Mutating an antibody Fv against a bacterial glutaredoxin

The target, a glutaredoxin from Gammaproteobacteria: MNSKTLLLYSGDGCHLCDQAKDIVFQVLPADWRLEEISIRGVPELEARYGVRIPVIAIAGGEEKGWPFTAGQVRKMVGMSEA

The starting Fv: VH: QVQLVQSGAEVKKPGSSVKVSCKASGGSISVSRMSWVRQAPGQGLEWMGWILPERGKTNYAQKFQGRVIITADESSNTAYMELNSLKSEDTAVYYCAKTRIIVLRNKGTIIPQPPNIWGQGTMVTVSS VL: DIVLTQTPLSLPVSLGDQASISCRSSQSLLDSDGNNRLHWYLQKPGQSPKLLIYKASKRFSGVPDRFSGSGSGTDFTLKISRVEAEDLGVYFCSQTLNTDPATFGAGTKLELK

A model of the two together, with the target as the first chain:
């Protein structure tokens, strides 16, 4: 059974990443796992995300870069009333 | 929507044991830290311990060391707290609480958040 | 263990008053990431605790803006700008800097005069 997992691509000293974690903490459903992935020292990730962090993503699915709102996170994980 | 539903109230004699269950619905305990907190009548909140079901790790407050056993059954999505050698001062409401952890994948580090989902509480009365 | 001292233990108010509750920690709660690991809960009679404020100053989802938290290091304050009837109950501060064990303050009972 695949777990519901939200990925957060981050880097060292990333103040916007702290803001992203706060939004996620408030709205991510409790049955969802949050996994932070540091891009530091991983060339593919640095190339893809280096100027875009924080980036939230669903594995094999949607990505959303900063800025994003609580409402946008809810929609991304299927919490909206739609 | 995630809910924690605890087993019903119990009346116990001194020297006996109690095992309180805490079943999660709408979400997995495997992605969480599950904590137990008690509250004696008219008193404040007191941490008892926690379990990380995914890692099989437990931690107990020193006051309860040797008397408390916290377990989890991931297949039934249920956490348990067993308190042995009951005394009258163990009369309390026992709460389970769930907190999300953040897994730092490349470093294996776990960052707990404050508990934000609580069970309804289970009254345990110890009387002779 | 980190000791949290709340004052006052009982706070009688009239509806519409401002309320202010203090929590002092025996050790700094400022974590290496710059976050203060101090949180506030409200427990209404017969109910389980509910998270109001986390990391000293951040309102949790669904918490009215009349609740505000402030402070850093060892001294923290919860304020309610205009007390409403549903705000009555016991307020606990809690720390998660050290969860071996985590600790709570003794509580402040917000009650009508």
């Amino acid at each position: 059974m695949n777990s519901k997992t939200l990925l957060l691509y981050s880097g060292d000293g990333c103040h916007l990443c702290d803001q992203a974690k706060d939004i996620v903490f408030q709205v991510l459903p409790a049955d969802w796992r949050l996994e932070e992935i540091s891009i530091r020292g991983v060339p593919e990730l640095e190339a893809r995300y280096g100027v875009r962090i924080p980036v939230i993503a669903i594995a094999g699915g949607e990505e959303k870069g900063w800025p994003f709102t609580a409402g946008q996170v809810r929609k991304m994980v299927g919490m909206s009333e739609a | 929507q995630v809910q924690l539903v605890q087993s019903g109230a119990e009346v116990k004699k001194p020297g006996s044991s109690v095992k309180v269950s805490c079943k999660a619905s709408g979400g997995s305990i495997s992605v969480s830290r599950m904590s137990w907190v008690r509250q004696a009548p008219g008193q404040g909140l007191e941490w008892m311990g926690w379990i990380l079901p995914e890692r099989g790790k437990t931690n107990y407050a020193q006051k309860f060391q040797g008397r408390v056993i916290i377990t989890a059954d991931e297949s039934s999505n249920t956490a348990y707290m067993e308190l042995n050698s009951l005394k009258s001062e163990d009369t309390a409401v026992y709460y389970c609480a769930k907190t999300r952890i953040i897994v730092l994948r490349n470093k294996g580090t776990i960052i707990p958040q404050p508990p934000n989902i609580w069970g309804q509480g289970t009254m345990v009365t110890v009387s002779s | 263990d980190i000791v949290l001292t709340q004052t006052p233990l009982s706070l009688p108010v009239s509806l519409g008053d401002q309320a202010s509750i203090s929590c002092r920690s025996s050790q700094s709660l400022l974590d290496s990431d710059g976050n203060n690991r101090l949180h506030w809960y409200l427990q209404k009679p017969g109910q389980s605790p509910k998270l109001l404020i986390y990391k000293a100053s951040k309102r949790f989802s669904g918490v009215p803006d009349r609740f505000s938290g402030s402070g850093s290091g060892t001294d923290f304050t919860l304020k309610i700008s205009r007390v409403e009837a549903e705000d009555l109950g016991v307020y606990f501060c809690s720390q998660t800097l050290n969860t071996d064990p985590a600790t709570f303050g003794a509580g402040t009972k917000l009650e009508l005069k």

H: and L: mark the antibody's heavy and light chains, each numbered sequentially, and unprefixed residues are the target's. All structures and binding changes here were predicted by computation, not observed in experiments.

In the starting model, CDR-H3 paired backbone to backbone with a target strand running from R33 to S38, and also reached the preceding loop, L28 to W32. CDR-L2 and nearby framework covered a helix bearing D22, F25 and Q26, with both chains gathered around F25.

Round 1. L:K55→I replaced a CDR-L2 lysine that formed a salt bridge with D22. Relative to the start, it made the predicted interaction weaker. The complex could not be modelled reliably, plausibly because isoleucine offered the aspartate no complementary charge.

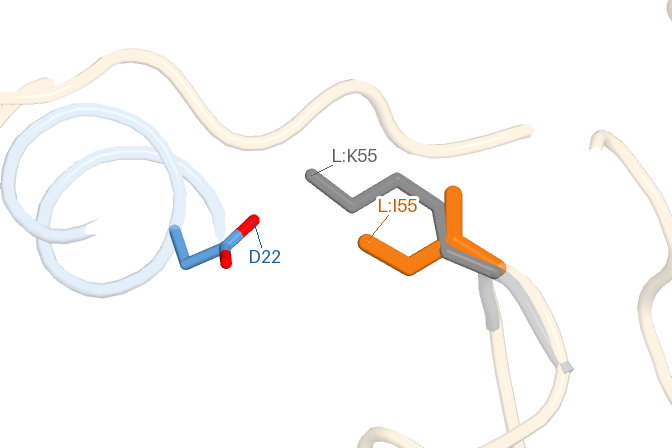
L:K55→I near D22, overlaid on the earlier pose, with the old side chain gray, the new one orange and the target blue. These views use one predicted model apiece and draw its polar contacts as dashes; the description keeps to bonds found in a majority of the models.

Round 2. H:G26→Y changed a CDR-H1 residue without steady contact, while in CDR-H3 H:N106→Y replaced a hydrogen-bond partner of the S38 backbone and H:Q113→M a neighbor of F25. What they did, basically, was reduce predicted binding. No dependable pose emerged, and blame could not be assigned to any one mutation.

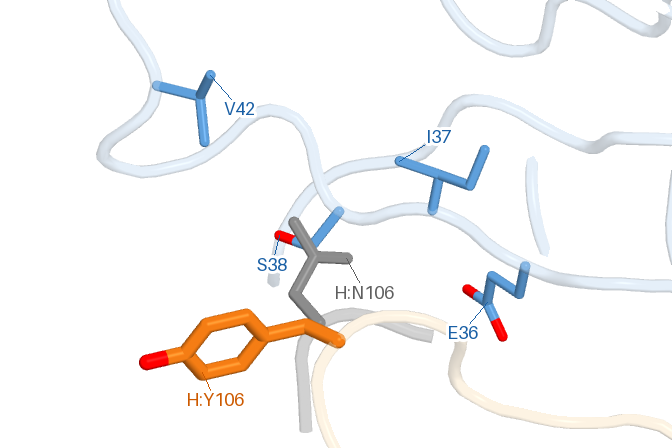
H:N106→Y with E36, I37, S38 and V42.

Round 3. H:T109→G altered a CDR-H3 residue with no lasting contact, and L:D33→N a CDR-L1 residue that grazed D18. Compared with the start, the pair produced much tighter predicted binding and was kept. Their contacts were unchanged and did not explain the gain. Less repulsion near D18 or an easier turn through glycine might have contributed.

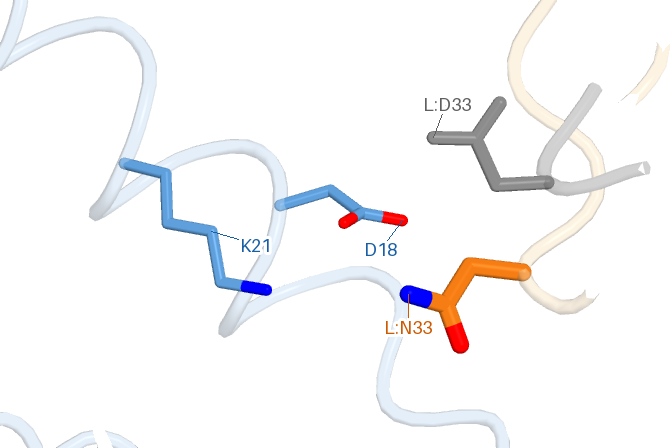
L:D33→N with D18 and K21.

Round 4. H:V31→D in CDR-H1 and H:N106→D replaced residues resting on R33 and S38, respectively. Predicted affinity stood far below that of the best design so far. The binding geometry became uncertain; added carboxylates may have been unwelcome on a surface already carrying D31, E35 and E36.

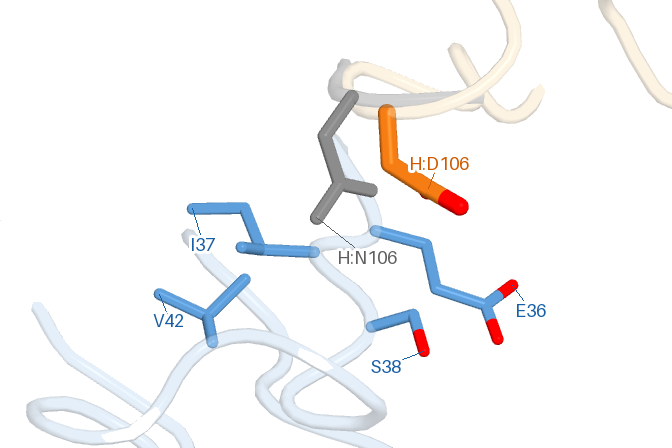
H:N106→D with E36, I37, S38 and V42.

Round 5. In CDR-H3, H:R100→G removed an arginine hydrogen-bonded to the backbone of L28, P29 and W32, and H:K107→Y a lysine paired with D12. In the model, this binder underperformed the best design so far. Neither new residue held a contact, although H:K98 now leaned on A30. Losing either polar anchor could have accounted for the drop.

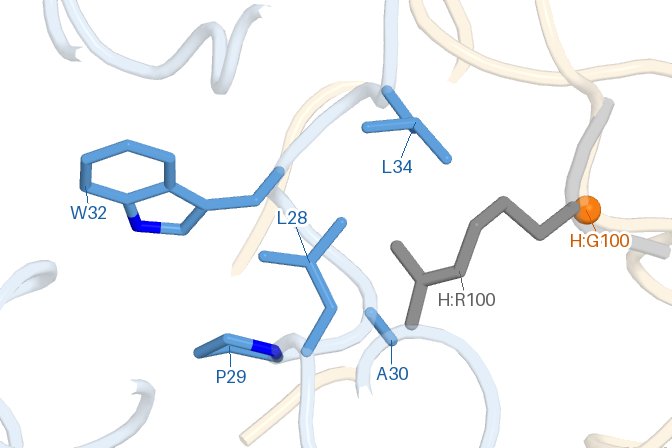
H:R100→G with L28, P29, A30 and W32.

Round 6. H:E54→D shortened the CDR-H2 salt-bridge partner of R33, H:L104→R replaced a leucine lying against E36, and H:R105→K changed the salt-bridge partner of E35. The variant's computed binding was judged worse than that of the best design so far. The salt bridges survived, but H:R104 only brushed E36, and H:V103 stopped packing against E35. Matching charges apparently could not make up for looser packing.

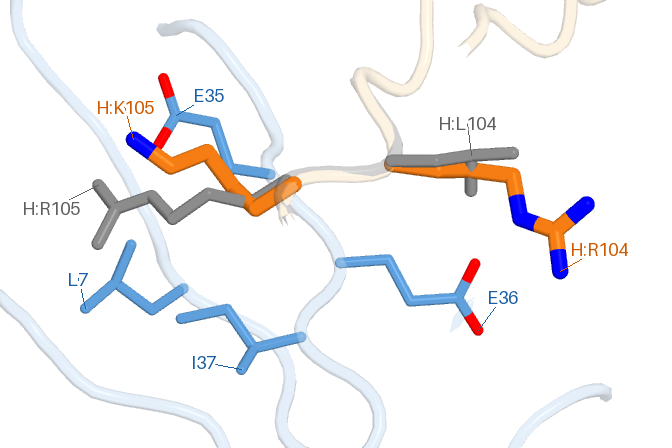
H:R105→K and H:L104→R with E35, E36 and I37.

Round 7. H:V31→I enlarged the valine that sat against R33. Relative to the best design so far, it made the predicted interaction stronger and was carried forward. Isoleucine lay against D31 and W32, so the extra carbon probably improved the fit against the target's loop.

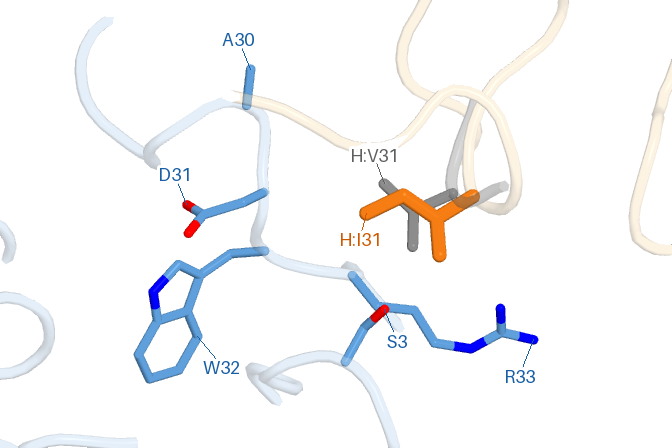
H:V31→I with A30, D31, W32 and R33.

Round 8. H:V103→I changed a residue that paired with the backbone of L34 and E36 and touched E35, while H:Q113→L changed one resting on F25. Their effect was to boost predicted binding, and both were kept. The contact partners stayed the same. More nonpolar surface against the strand or the F25 ring may have helped, but neither mutation was tried alone.

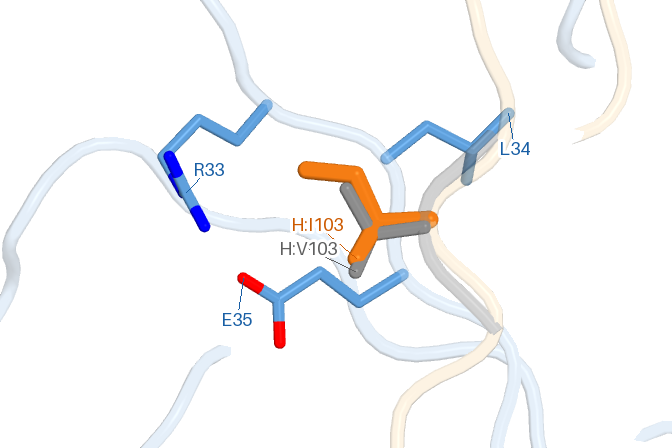
H:V103→I with R33, L34 and E35.

Round 9. H:I103→N and H:L113→S made those same positions polar, and L:R59→H changed a CDR-L2 residue whose backbone bonded to Q26. Compared with the best design so far, they produced much looser modelled binding. All three retained their partners, so the cost may have lain in poorer hydrophobic burial.

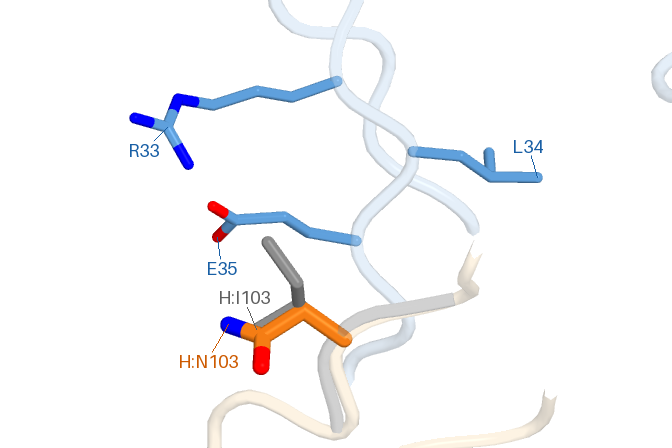
H:I103→N with R33, L34 and E35.

Round 10. In CDR-H1, H:G27→N replaced a glycine skimming D31, and H:I31→T an isoleucine that by then covered D31, W32 and R33. Expected affinity stood far below that of the best design so far. H:N27 settled against D31, but H:T31 only just reached A30 and D31. Lost packing was a likely cause, though giving up glycine's flexibility could also have mattered.

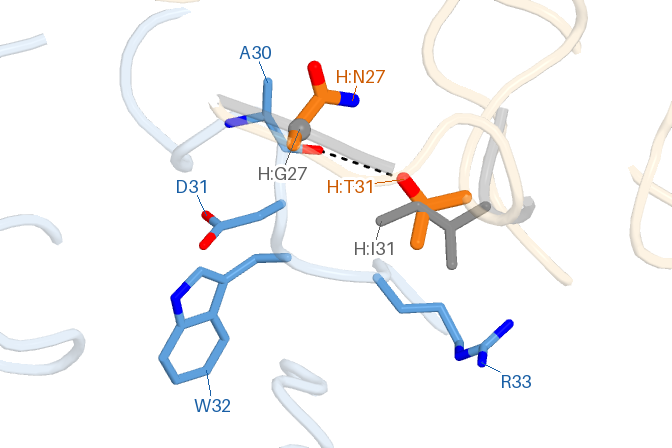
H:I31→T and H:G27→N with A30, D31, W32 and R33.

Round 11. H:I102→L, H:L104→I and H:I117→V reshaped CDR-H3 side chains: the first touched K21 and L34, the second E36, and the third, faintly, A30. The binder was predicted to underperform the best design so far by a wide margin. H:L102 added E35 and E36, but H:I104 hardly met E36, H:V117 lost contact, and H:K98 lost its hydrogen bond to the A30 backbone. Side-chain shape seemed to matter even among similarly greasy residues.

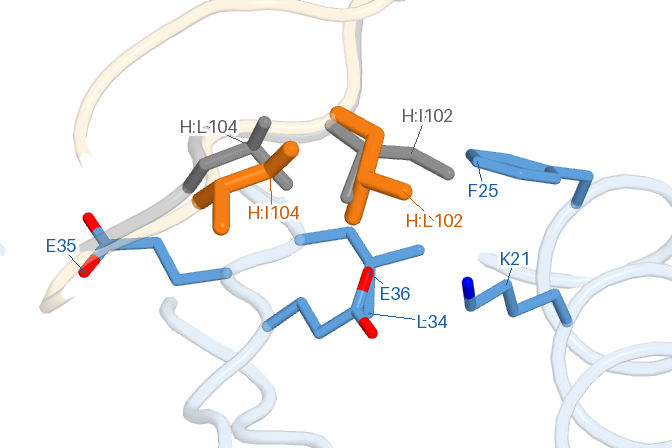
H:I102→L and H:L104→I with K21, L34, E35 and E36.

Round 12. H:R55→L in CDR-H2 and L:P101→T in CDR-L3 changed residues with no persistent target contact. Computed binding was judged about equivalent to that of the best design so far, and the pair was not kept. Neither replacement engaged the target, which probably explained the indifference.

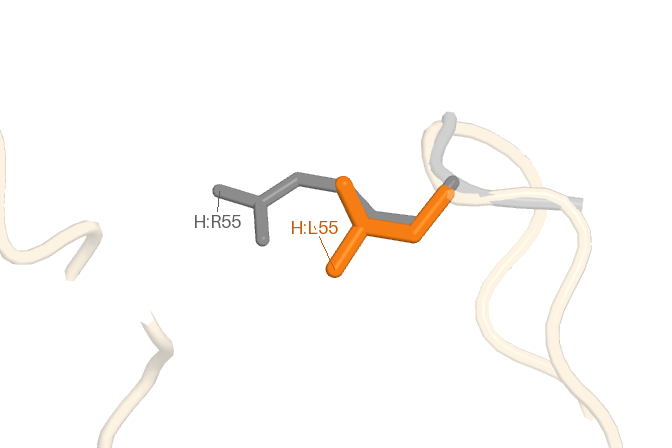
H:R55→L, with no target residue near enough to draw.

Round 13. H:N106→K replaced the asparagine bonded to the S38 backbone, and H:L113→I the leucine on F25. Relative to the best design so far, they made the predicted interaction far weaker. The Fv could not be placed with confidence, as with tyrosine and aspartate at H:106. That suggested a specific need for asparagine, although every substitution there came with other mutations.

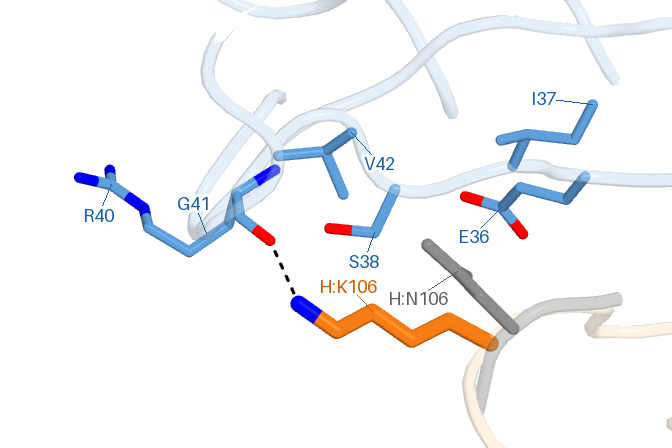
H:N106→K with I37, S38, R40 and V42.

Round 14. H:S28→T in CDR-H1 and H:P115→I in CDR-H3 changed residues without steady contacts, while H:I103→V restored valine on the strand. What they did was leave predicted binding roughly as it was, and the variant was set aside. H:V103 kept the backbone pairing and E35 contact, H:T28 grazed A30 and D31, and H:K98 lost its bond to A30. Either branched hydrophobic residue seemed workable at H:103.

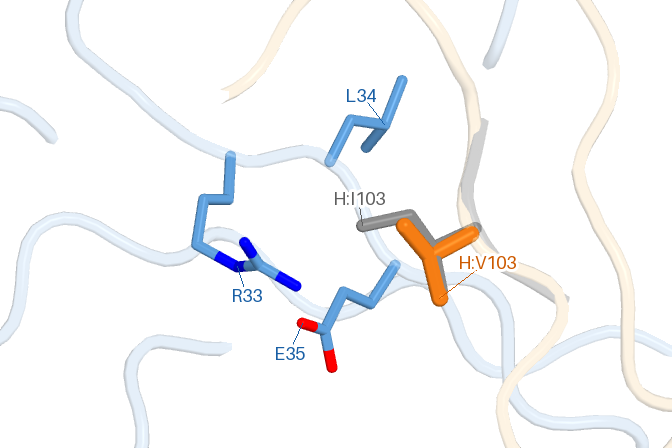
H:I103→V with R33, L34 and E35.

Round 15. H:I31→K put a charge where isoleucine lay across D31, W32 and R33. Compared with the best design so far, it produced much looser predicted binding. Lysine made only glancing contact with K4, D31 and R33, supporting the idea that this spot needed compact nonpolar packing.

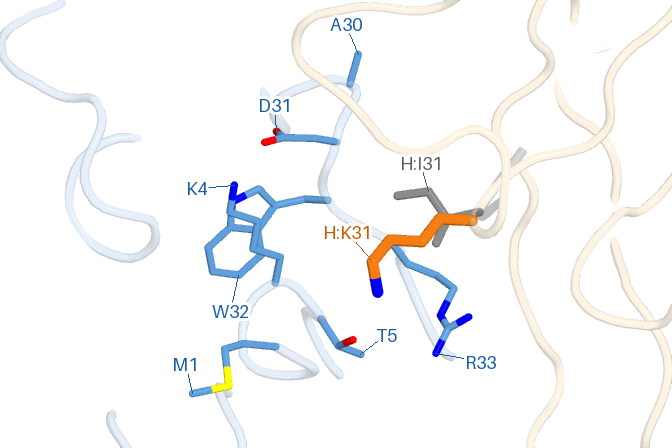
H:I31→K with K4, D31, W32 and R33.

Round 16. H:I103→T and H:R105→Y changed residues paired with the strand backbone; the arginine also bridged to E35 and touched I37. Predicted affinity stood far below that of the best design so far. The pose was too uncertain to read, but losing both the positive charge and hydrophobic bulk was a plausible cause.

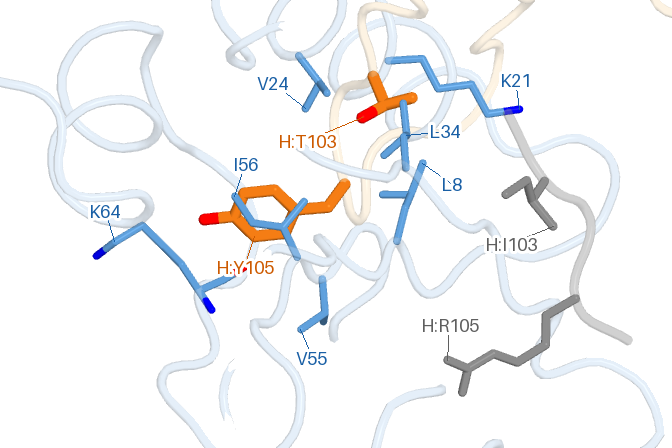
H:R105→Y and H:I103→T overlaid on the earlier pose, with K21, V24 and L34 among the target residues drawn.

Round 17. H:I111→P changed a CDR-H3 residue brushing E36, L:Y54→F a framework tyrosine that touched F25 and hydrogen-bonded to Q26, and L:F60→P a CDR-L2 neighbor of F25. In the model, the binder greatly underperformed the best design so far. No trustworthy arrangement was found. The missing hydroxyl, the lost ring or backbone strain from the prolines could each have contributed.

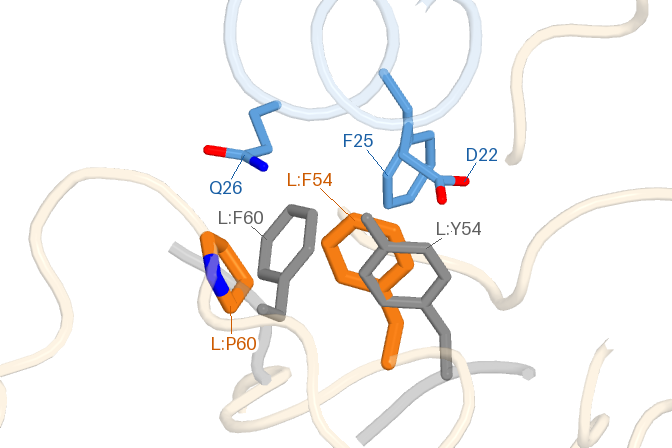
L:Y54→F and L:F60→P with D22, F25 and Q26.

Round 18. H:S32→D in CDR-H1, with H:T99→S and H:P115→I in CDR-H3, changed residues that had no regular contact with the target. Computed binding was judged better than that of the best design so far, and all three were kept. H:D32 merely grazed A30, the others stayed clear, H:K98 lost its A30 bond and H:R100 its packing on L28. The contacts did not explain the gain.

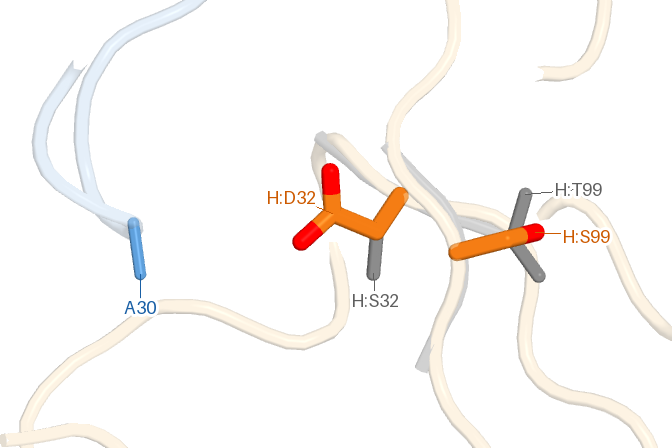
H:S32→D and H:T99→S with A30.

The best design overall came from round 18 and was predicted to bind far better than the start. It carried H:V31→I, H:S32→D, H:T99→S, H:V103→I, H:T109→G, H:Q113→L, H:P115→I and L:D33→N.

Its sequence: VH: QVQLVQSGAEVKKPGSSVKVSCKASGGSISIDRMSWVRQAPGQGLEWMGWILPERGKTNYAQKFQGRVIITADESSNTAYMELNSLKSEDTAVYYCAKSRIIILRNKGGIIPLPINIWGQGTMVTVSS VL: DIVLTQTPLSLPVSLGDQASISCRSSQSLLDSNGNNRLHWYLQKPGQSPKLLIYKASKRFSGVPDRFSGSGSGTDFTLKISRVEAEDLGVYFCSQTLNTDPATFGAGTKLELK

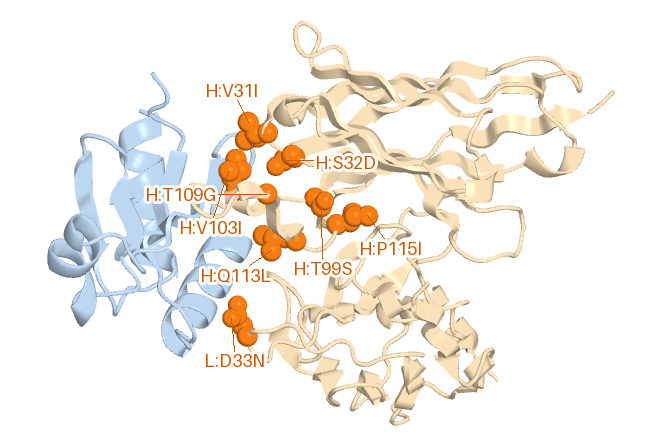
The whole final complex, with the target pale blue, the binder pale orange and side chains that differ from the start as orange spheres.

The predictions favored a CDR-H3 paired with the backbone of L34 and E36, with isoleucine at H:102, isoleucine or valine at H:103 and leucine at H:104. Polar anchors surrounded that stretch: H:R100 on the loop backbone, H:R105 on E35, H:N106 on S38, H:K107 on D12 and H:E54 on R33. On the helix, they favored enclosing F25 with nonpolar and aromatic side chains, including H:L113, L:Y54 and L:F60, while L:K55 and L:K58 met D22 and L:Y54 bonded to Q26.

The clearest predicted preferences, from single mutations, were isoleucine at H:31 and lysine at L:55. The rest came from combined mutations or contacts alone and were less certain. With that caution, the predictions argued against polar or charged residues at H:31, polar ones at H:103, altered branching at H:102 and H:104, and removing the anchors at H:100, H:105 or H:106.